A site made mostly of strands and a connecting loop poses a double chemical problem. Its nonpolar side chains need a cover of matching shape, while its exposed backbone groups need hydrogen-bond partners wherever water is displaced. Here such a site lay on adenosylcobinamide kinase from Chloroflexota, and the binder was a helical minibinder of 66 residues. All structures and outcomes below were computed, and none was measured in a laboratory.

Target sequence: MGKKLIFVSGGARSGKSSFVQNWAIKNGNKVLFIATAERSDEEMSERIDVHINSRPQSWETIEIPLNISKSFKKKHQKFDTVIVDCINLLASNALLKLPQNSTQQESDKAILFQIEDLLNQYKNSSATWLIVTNEVGLGLVPPYKLGRLFRDSLGRANQKLAKISDEMIFMVSGIPLYIKK

Starting binder sequence: SEEEAVRELLKEFKETVREAKKIGPKALDIAKGAYGLAKYLGKHADDPPKALRNILRQLKEILKKL

In silico complex, binder last:
Amino acid sequence: MGKKLIFVSGGARSGKSSFVQNWAIKNGNKVLFIATAERSDEEMSERIDVHINSRPQSWETIEIPLNISKSFKKKHQKFDTVIVDCINLLASNALLKLPQNSTQQESDKAILFQIEDLLNQYKNSSATWLIVTNEVGLGLVPPYKLGRLFRDSLGRANQKLAKISDEMIFMVSGIPLYIKK
Amino acid sequence: SEEEAVRELLKEFKETVREAKKIGPKALDIAKGAYGLAKYLGKHADDPPKALRNILRQLKEILKKL
Repeated sequence: MGKKLIFVSGGARSGKSSFVQNWAIKNGNKVLFIATAERSDEEMSERIDVHINSRPQSWETIEIPLNISKSFKKKHQKFDTVIVDCINLLASNALLKLPQNSTQQESDKAILFQIEDLLNQYKNSSATWLIVTNEVGLGLVPPYKLGRLFRDSLGRANQKLAKISDEMIFMVSGIPLYIKK
Repeated sequence: SEEEAVRELLKEFKETVREAKKIGPKALDIAKGAYGLAKYLGKHADDPPKALRNILRQLKEILKKL
């Protein structure tokens, strides 16, 4: 069969990372792990390094907080499997580049640009991509404006990814529920 | 109607959560997660009744194994 876009969602500690890593161990030969976390302080840098060391040594990890196309452009032919972990951080990184008085429309444009940039790399790749997101809209409504812009923009981005994906999986307590396929 | 079908299916999810409580804490967690997903799909899926029936079937199969 051809390449697939696999969209994996769930809450914290739902087993998303384990599911995606086990899928790639079983099905991938040349795996690229795209980490979207930003090294914002020493504690975050240590957490990122722990995650890097916890994955198979044969995998390549690259850290791309924004604009995945800029870093991925030369790598698309080397890998048969790509993991993006996670879209929530990619969206958050994009929103934090905006002025504090930005509108919902500006938030949507910034976040959807990053999602479209990502999807273009998938479309030009022959690899299977697994994209990880935290669930949105299941009770995470911040009380301030910035959080609401983030929630609404990410929700629209997730709907776009769900529509395009070949498989969509919701993880709960280590158990996959297959929404699509 | 579609809205009536969704309400009826969500009632089945609630009943399944109650039954999962009798099985144990892991079963309850899974059923609550599936119910939360069902509420989301009821509002946002292209075909909400179909999506809810699909998730309910999987939930009941999982609970039988526990």

The site centred on the target's stretch from Phe170 to Ile179, which turned through a loop at Ser173 and Gly174. On the binder's second helix, Ile30 rested against target Ile175, and Leu37 against target Phe170 and Ile179. On its third helix, Ile55 met target Leu177 and Ile179, Ile62 met target Ile175, and Asn54 and Gln58 hydrogen-bonded to the backbone of target Tyr178. Each mutant was compared with the parent, meaning the best design up to that point.

## Mutant 1: A34I

Predicted affinity declined from that of the parent with A34I. Binder Ala34, on the second helix, had only grazed target Leu177, and with isoleucine there the binder could not be placed reliably on the target. A light contact does not always mean spare room, and the branched side chain may have crowded the interface. Alanine was kept.

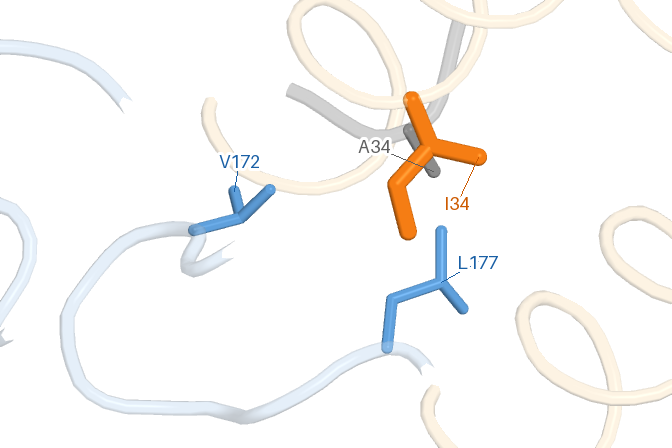
The A34I change beside target Val172 and Leu177, with the old side chain in gray, the new one in orange and target residues in blue. Here and below, any dashes link polar atoms that lie close in one sampled model; only those that persist from model to model count as bonds in the text.

## Mutant 2: L41A

In the L41A mutant, modelled recognition of the target was poorer than in the parent. Binder Leu41, farther along the second helix, had made glancing contact with target Ile179, and the alanine version had no dependable bound arrangement. So slight a contact hardly explained the loss, although leucine may have helped shelter the neighbouring nonpolar patch from water. Leucine stayed.

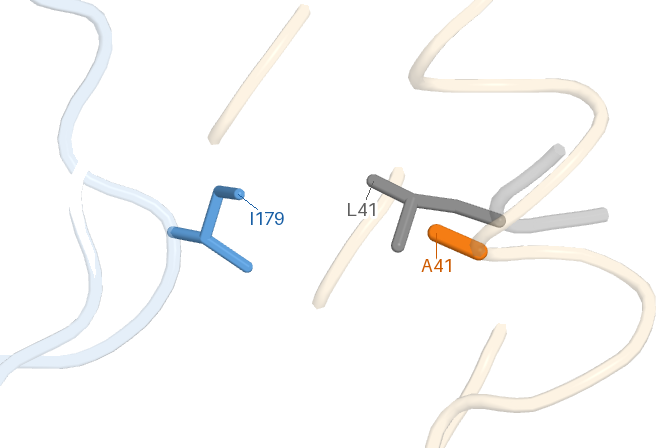
The L41A change beside target Ile179.

## Mutant 3: L37D

The L37D mutant was predicted to associate with the target far less readily than the parent. Binder Leu37 had reached from the second helix to lie against target Phe170 and Ile179, whereas aspartate gave no trustworthy complex. A carboxylate is costly to strip of water, and these hydrocarbon side chains could offer it nothing in return. That cost probably added to the loss of leucine's fit, and the change was dropped.

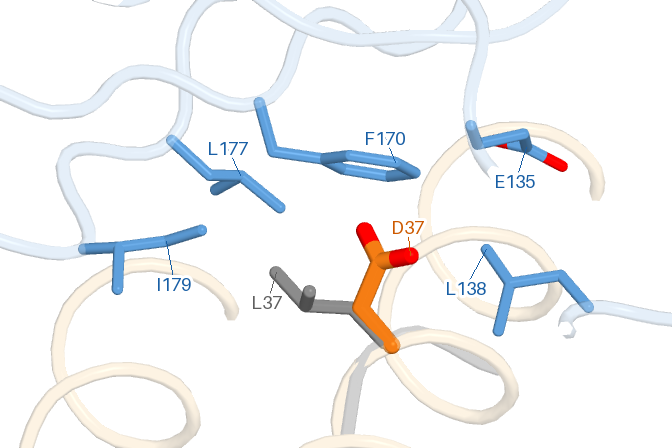
The L37D mutant laid onto the parent's pose, near target Glu135, Leu138, Phe170, Leu177 and Ile179.

## Mutant 4: I30M

The I30M change seemed to hurt predicted binding badly. Binder Ile30, on the second helix, had nestled against target Ile175, but with methionine the binder's position became uncertain. Both residues are nonpolar and similar in volume, so shape was the likely issue: isoleucine holds its bulk near the backbone, while methionine is long and flexible. The parent retained isoleucine.

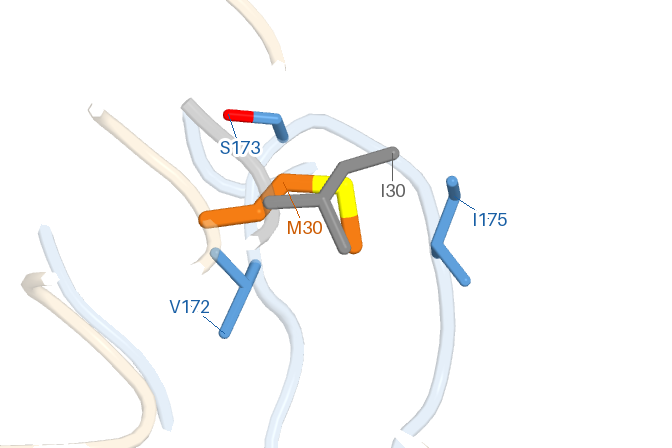
The I30M change with target Val172, Ser173 and Ile175.

## Mutant 5: Q58I

Had Q58I been adopted, the target would have been held far more weakly, according to the prediction. Binder Gln58, on the third helix, had both leaned on target Tyr178 and hydrogen-bonded to its backbone. No convincing placement emerged for the mutant. An isoleucine side chain cannot make that bond, and it may have left a polar group on the target strand without a partner. Glutamine remained.

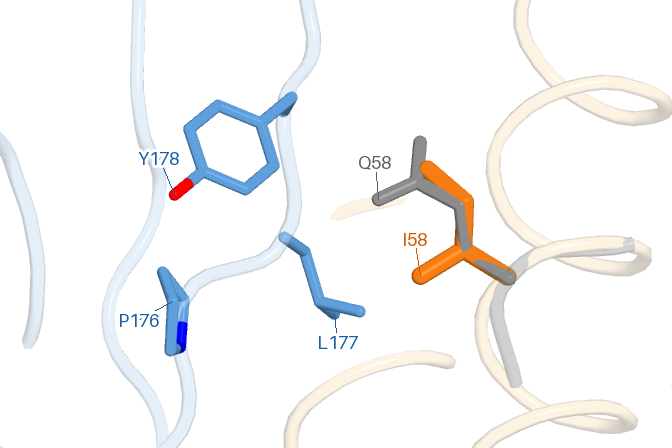
The Q58I mutant superimposed on the parent's pose, beside target Pro176, Leu177 and Tyr178.

## Mutant 6: K26R

Predicted affinity improved over that of the parent with K26R. Binder Lys26, on the second helix, had merely brushed target Ser173, whereas arginine hydrogen-bonded to the backbone of that loop residue. Both side chains are positive, so the gain plausibly came from arginine's longer reach and its flat guanidinium group, which is rich in hydrogen-bond donors. This mutant became the parent.

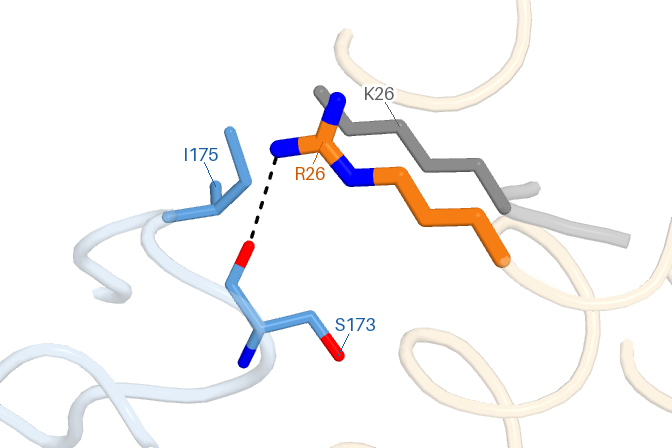
The K26R change beside target Ser173 and Ile175.

## Mutant 7: I62M

In the I62M mutant, computed recognition of the target was far poorer than in the parent. Binder Ile62, on the third helix, had sat against target Ile175, and methionine left the complex poorly defined. The flexible chain may have given up a firm nonpolar contact without adding anything to compensate. The change was not carried forward.

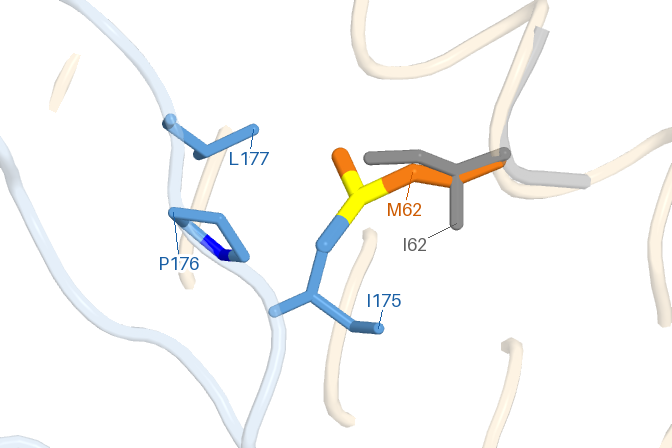
The I62M change with target Ile175, Pro176 and Leu177.

## Mutant 8: I62W

The I62W mutant was predicted to associate with the target more readily than the parent. Binder Trp62 preserved isoleucine's contact with target Ile175, extended the packing to target Pro176 and hydrogen-bonded to that proline's backbone. The indole ring combines a broad, rigid face with an NH group that can donate to a carbonyl. Methionine has neither, which could explain why the two replacements fared so differently. The new parent carried both K26R and I62W.

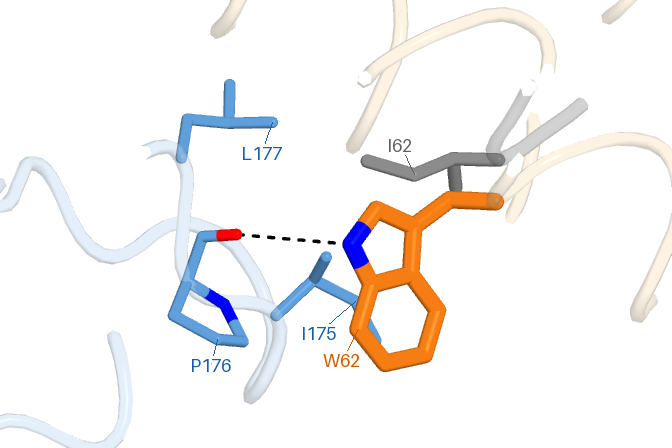
The I62W change with target Ile175, Pro176 and Leu177.

## Mutant 9: I55V

The I55V change seemed to hurt modelled binding. On the third helix, binder Ile55 had spanned target Leu177 and Ile179, but valine only skimmed the former and lost the latter. Valine keeps the branching of isoleucine and is one carbon shorter, so that extra reach was probably needed to meet the strand. Isoleucine was retained.

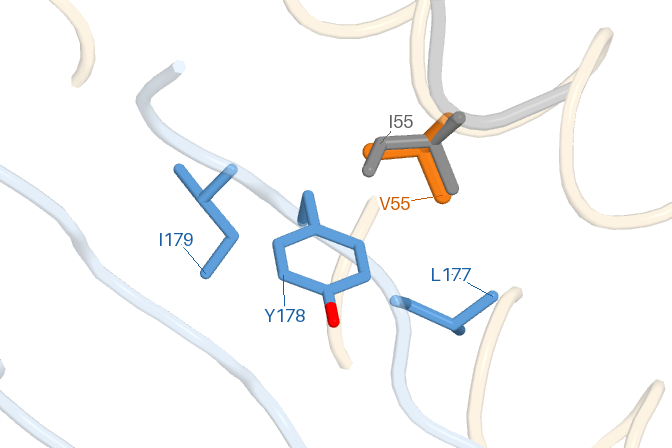
The I55V change beside target Leu177, Tyr178 and Ile179.

## Mutant 10: G33I

With G33I in place, the target was expected to be held far more weakly. Binder Gly33, on the second helix, had lain just within reach of target Phe170 and Val172, and the mutant had no reliable docked position. Glycine's lack of a side chain probably let the helix approach closely, where isoleucine would have wedged the surfaces apart. Glycine stayed.

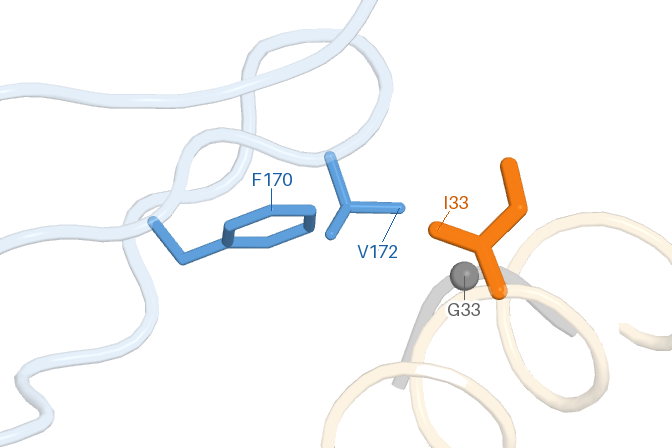
The G33I change with target Phe170 and Val172.

## Mutant 11: R26I

Predicted affinity fell steeply from that of the parent with R26I. Binder Arg26 had hydrogen-bonded to the backbone of target Ser173, while isoleucine made no lasting contact with the target. Together with the lysine comparison, this suggested that the loop was best served by a long side chain ending in hydrogen-bond donors. Arginine was kept.

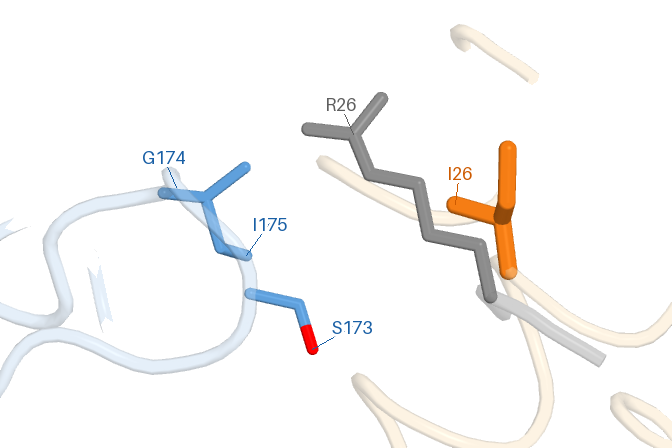
The R26I change near target Ser173, Gly174 and Ile175.

## Mutant 12: D29K

In the D29K mutant, predicted recognition of the target was about equal to that of the parent. Binder Asp29, on the second helix, had only lightly touched target Val172 and Ser173, and lysine did the same. Since even a reversal of charge made little difference, this side chain probably stayed largely in water at the rim of the interface. The parent kept aspartate.

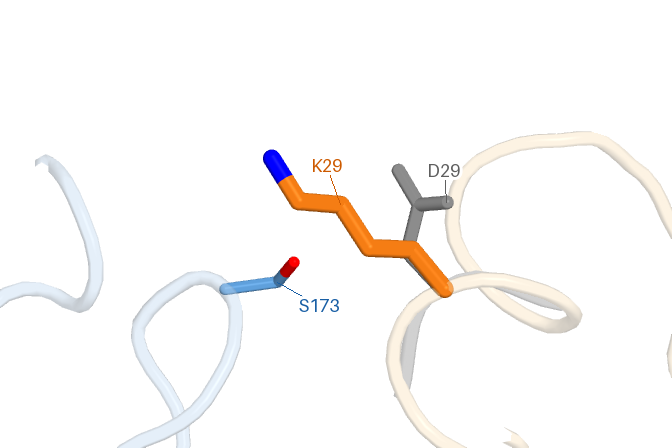
The D29K change beside target Ser173.

## Mutant 13: I55W

The I55W mutant was computed to associate far less readily than the parent. The packing of binder Ile55 against target Leu177 and Ile179 gave way to an uncertain complex, perhaps because the indole was too bulky for the space. With valine apparently too short, this position seemed to accept only a narrow range of sizes, and isoleucine again remained.

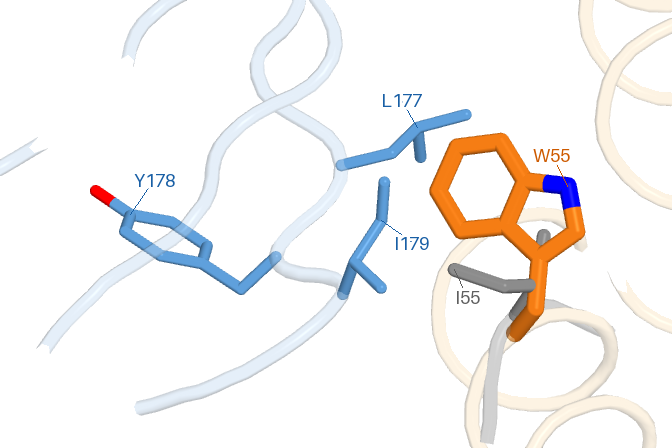
The I55W mutant laid onto the parent's pose, with target Leu177, Tyr178 and Ile179.

## Mutant 14: Q58Y

The Q58Y change seemed to hurt predicted binding severely. In this parent, binder Gln58 lay against target Leu177 as well as Tyr178, and still hydrogen-bonded to the latter's backbone. The tyrosine mutant could not be positioned with any assurance. Tyrosine can donate a hydrogen bond, but from the far end of a rigid ring. Taken with Q58I, this implied that both the polarity and the slender shape of glutamine mattered, and it was kept.

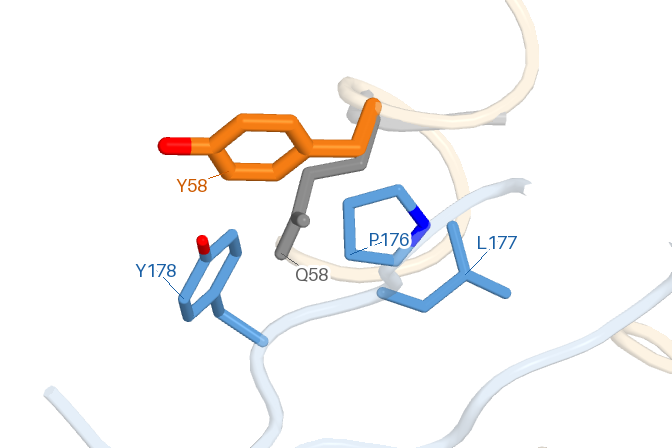
The Q58Y mutant superimposed on the parent's pose, beside target Pro176, Leu177 and Tyr178.

## Mutant 15: L37F

Had L37F been adopted, the predicted hold on the target would have been far weaker. Binder Phe37 still met target Phe170 and Ile179, as leucine had, and also pressed against target Glu135. The contacts alone did not explain the decline. The larger ring may have strained the fit or screened the glutamate from water, a reminder that touching more of the target need not improve a design. Leucine was retained.

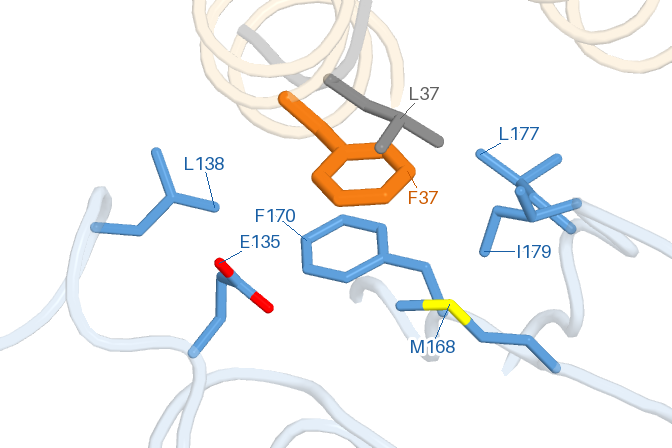
The L37F change among target Glu135, Leu138, Met168, Phe170, Leu177 and Ile179.

## The final design and the target's preferences

The best design overall carried K26R and I62W. It ranked far above the start in predicted binding, and its interface was modelled with confidence.

Final binder sequence: SEEEAVRELLKEFKETVREAKKIGPRALDIAKGAYGLAKYLGKHADDPPKALRNILRQLKEWLKKL

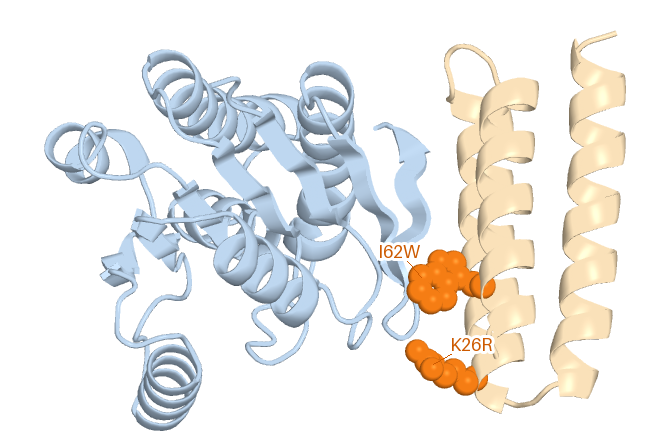
The whole final complex, with the target in pale blue, the binder in pale orange and the side chains changed by K26R and I62W as orange spheres.

The predictions favored a closely fitted aliphatic core. Binder Leu37 covered target Phe170 and Ile179, binder Ile55 covered target Leu177 and Ile179, and binder Ile30 lay against target Ser173 and Ile175. Binder Leu41 also rested on target Ile179 in the final complex. Small residues were preferred at binder positions 33 and 34, probably to let the second helix sit close.

Around that core, they favored side chains able to hydrogen-bond to the target's backbone: binder Arg26 to target Ser173, binder Trp62 to target Pro176, and binder Asn54 and Gln58 to target Tyr178, though position 54 was never varied. Binder position 29 tolerated either charge. The changes to avoid, by these predictions, were a carboxylate at binder position 37, aromatic bulk at 37, 55 or 58, shorter side chains at 41 or 55, flexible methionine at 30 or 62, and a purely nonpolar residue in place of the donor at 26 or 58.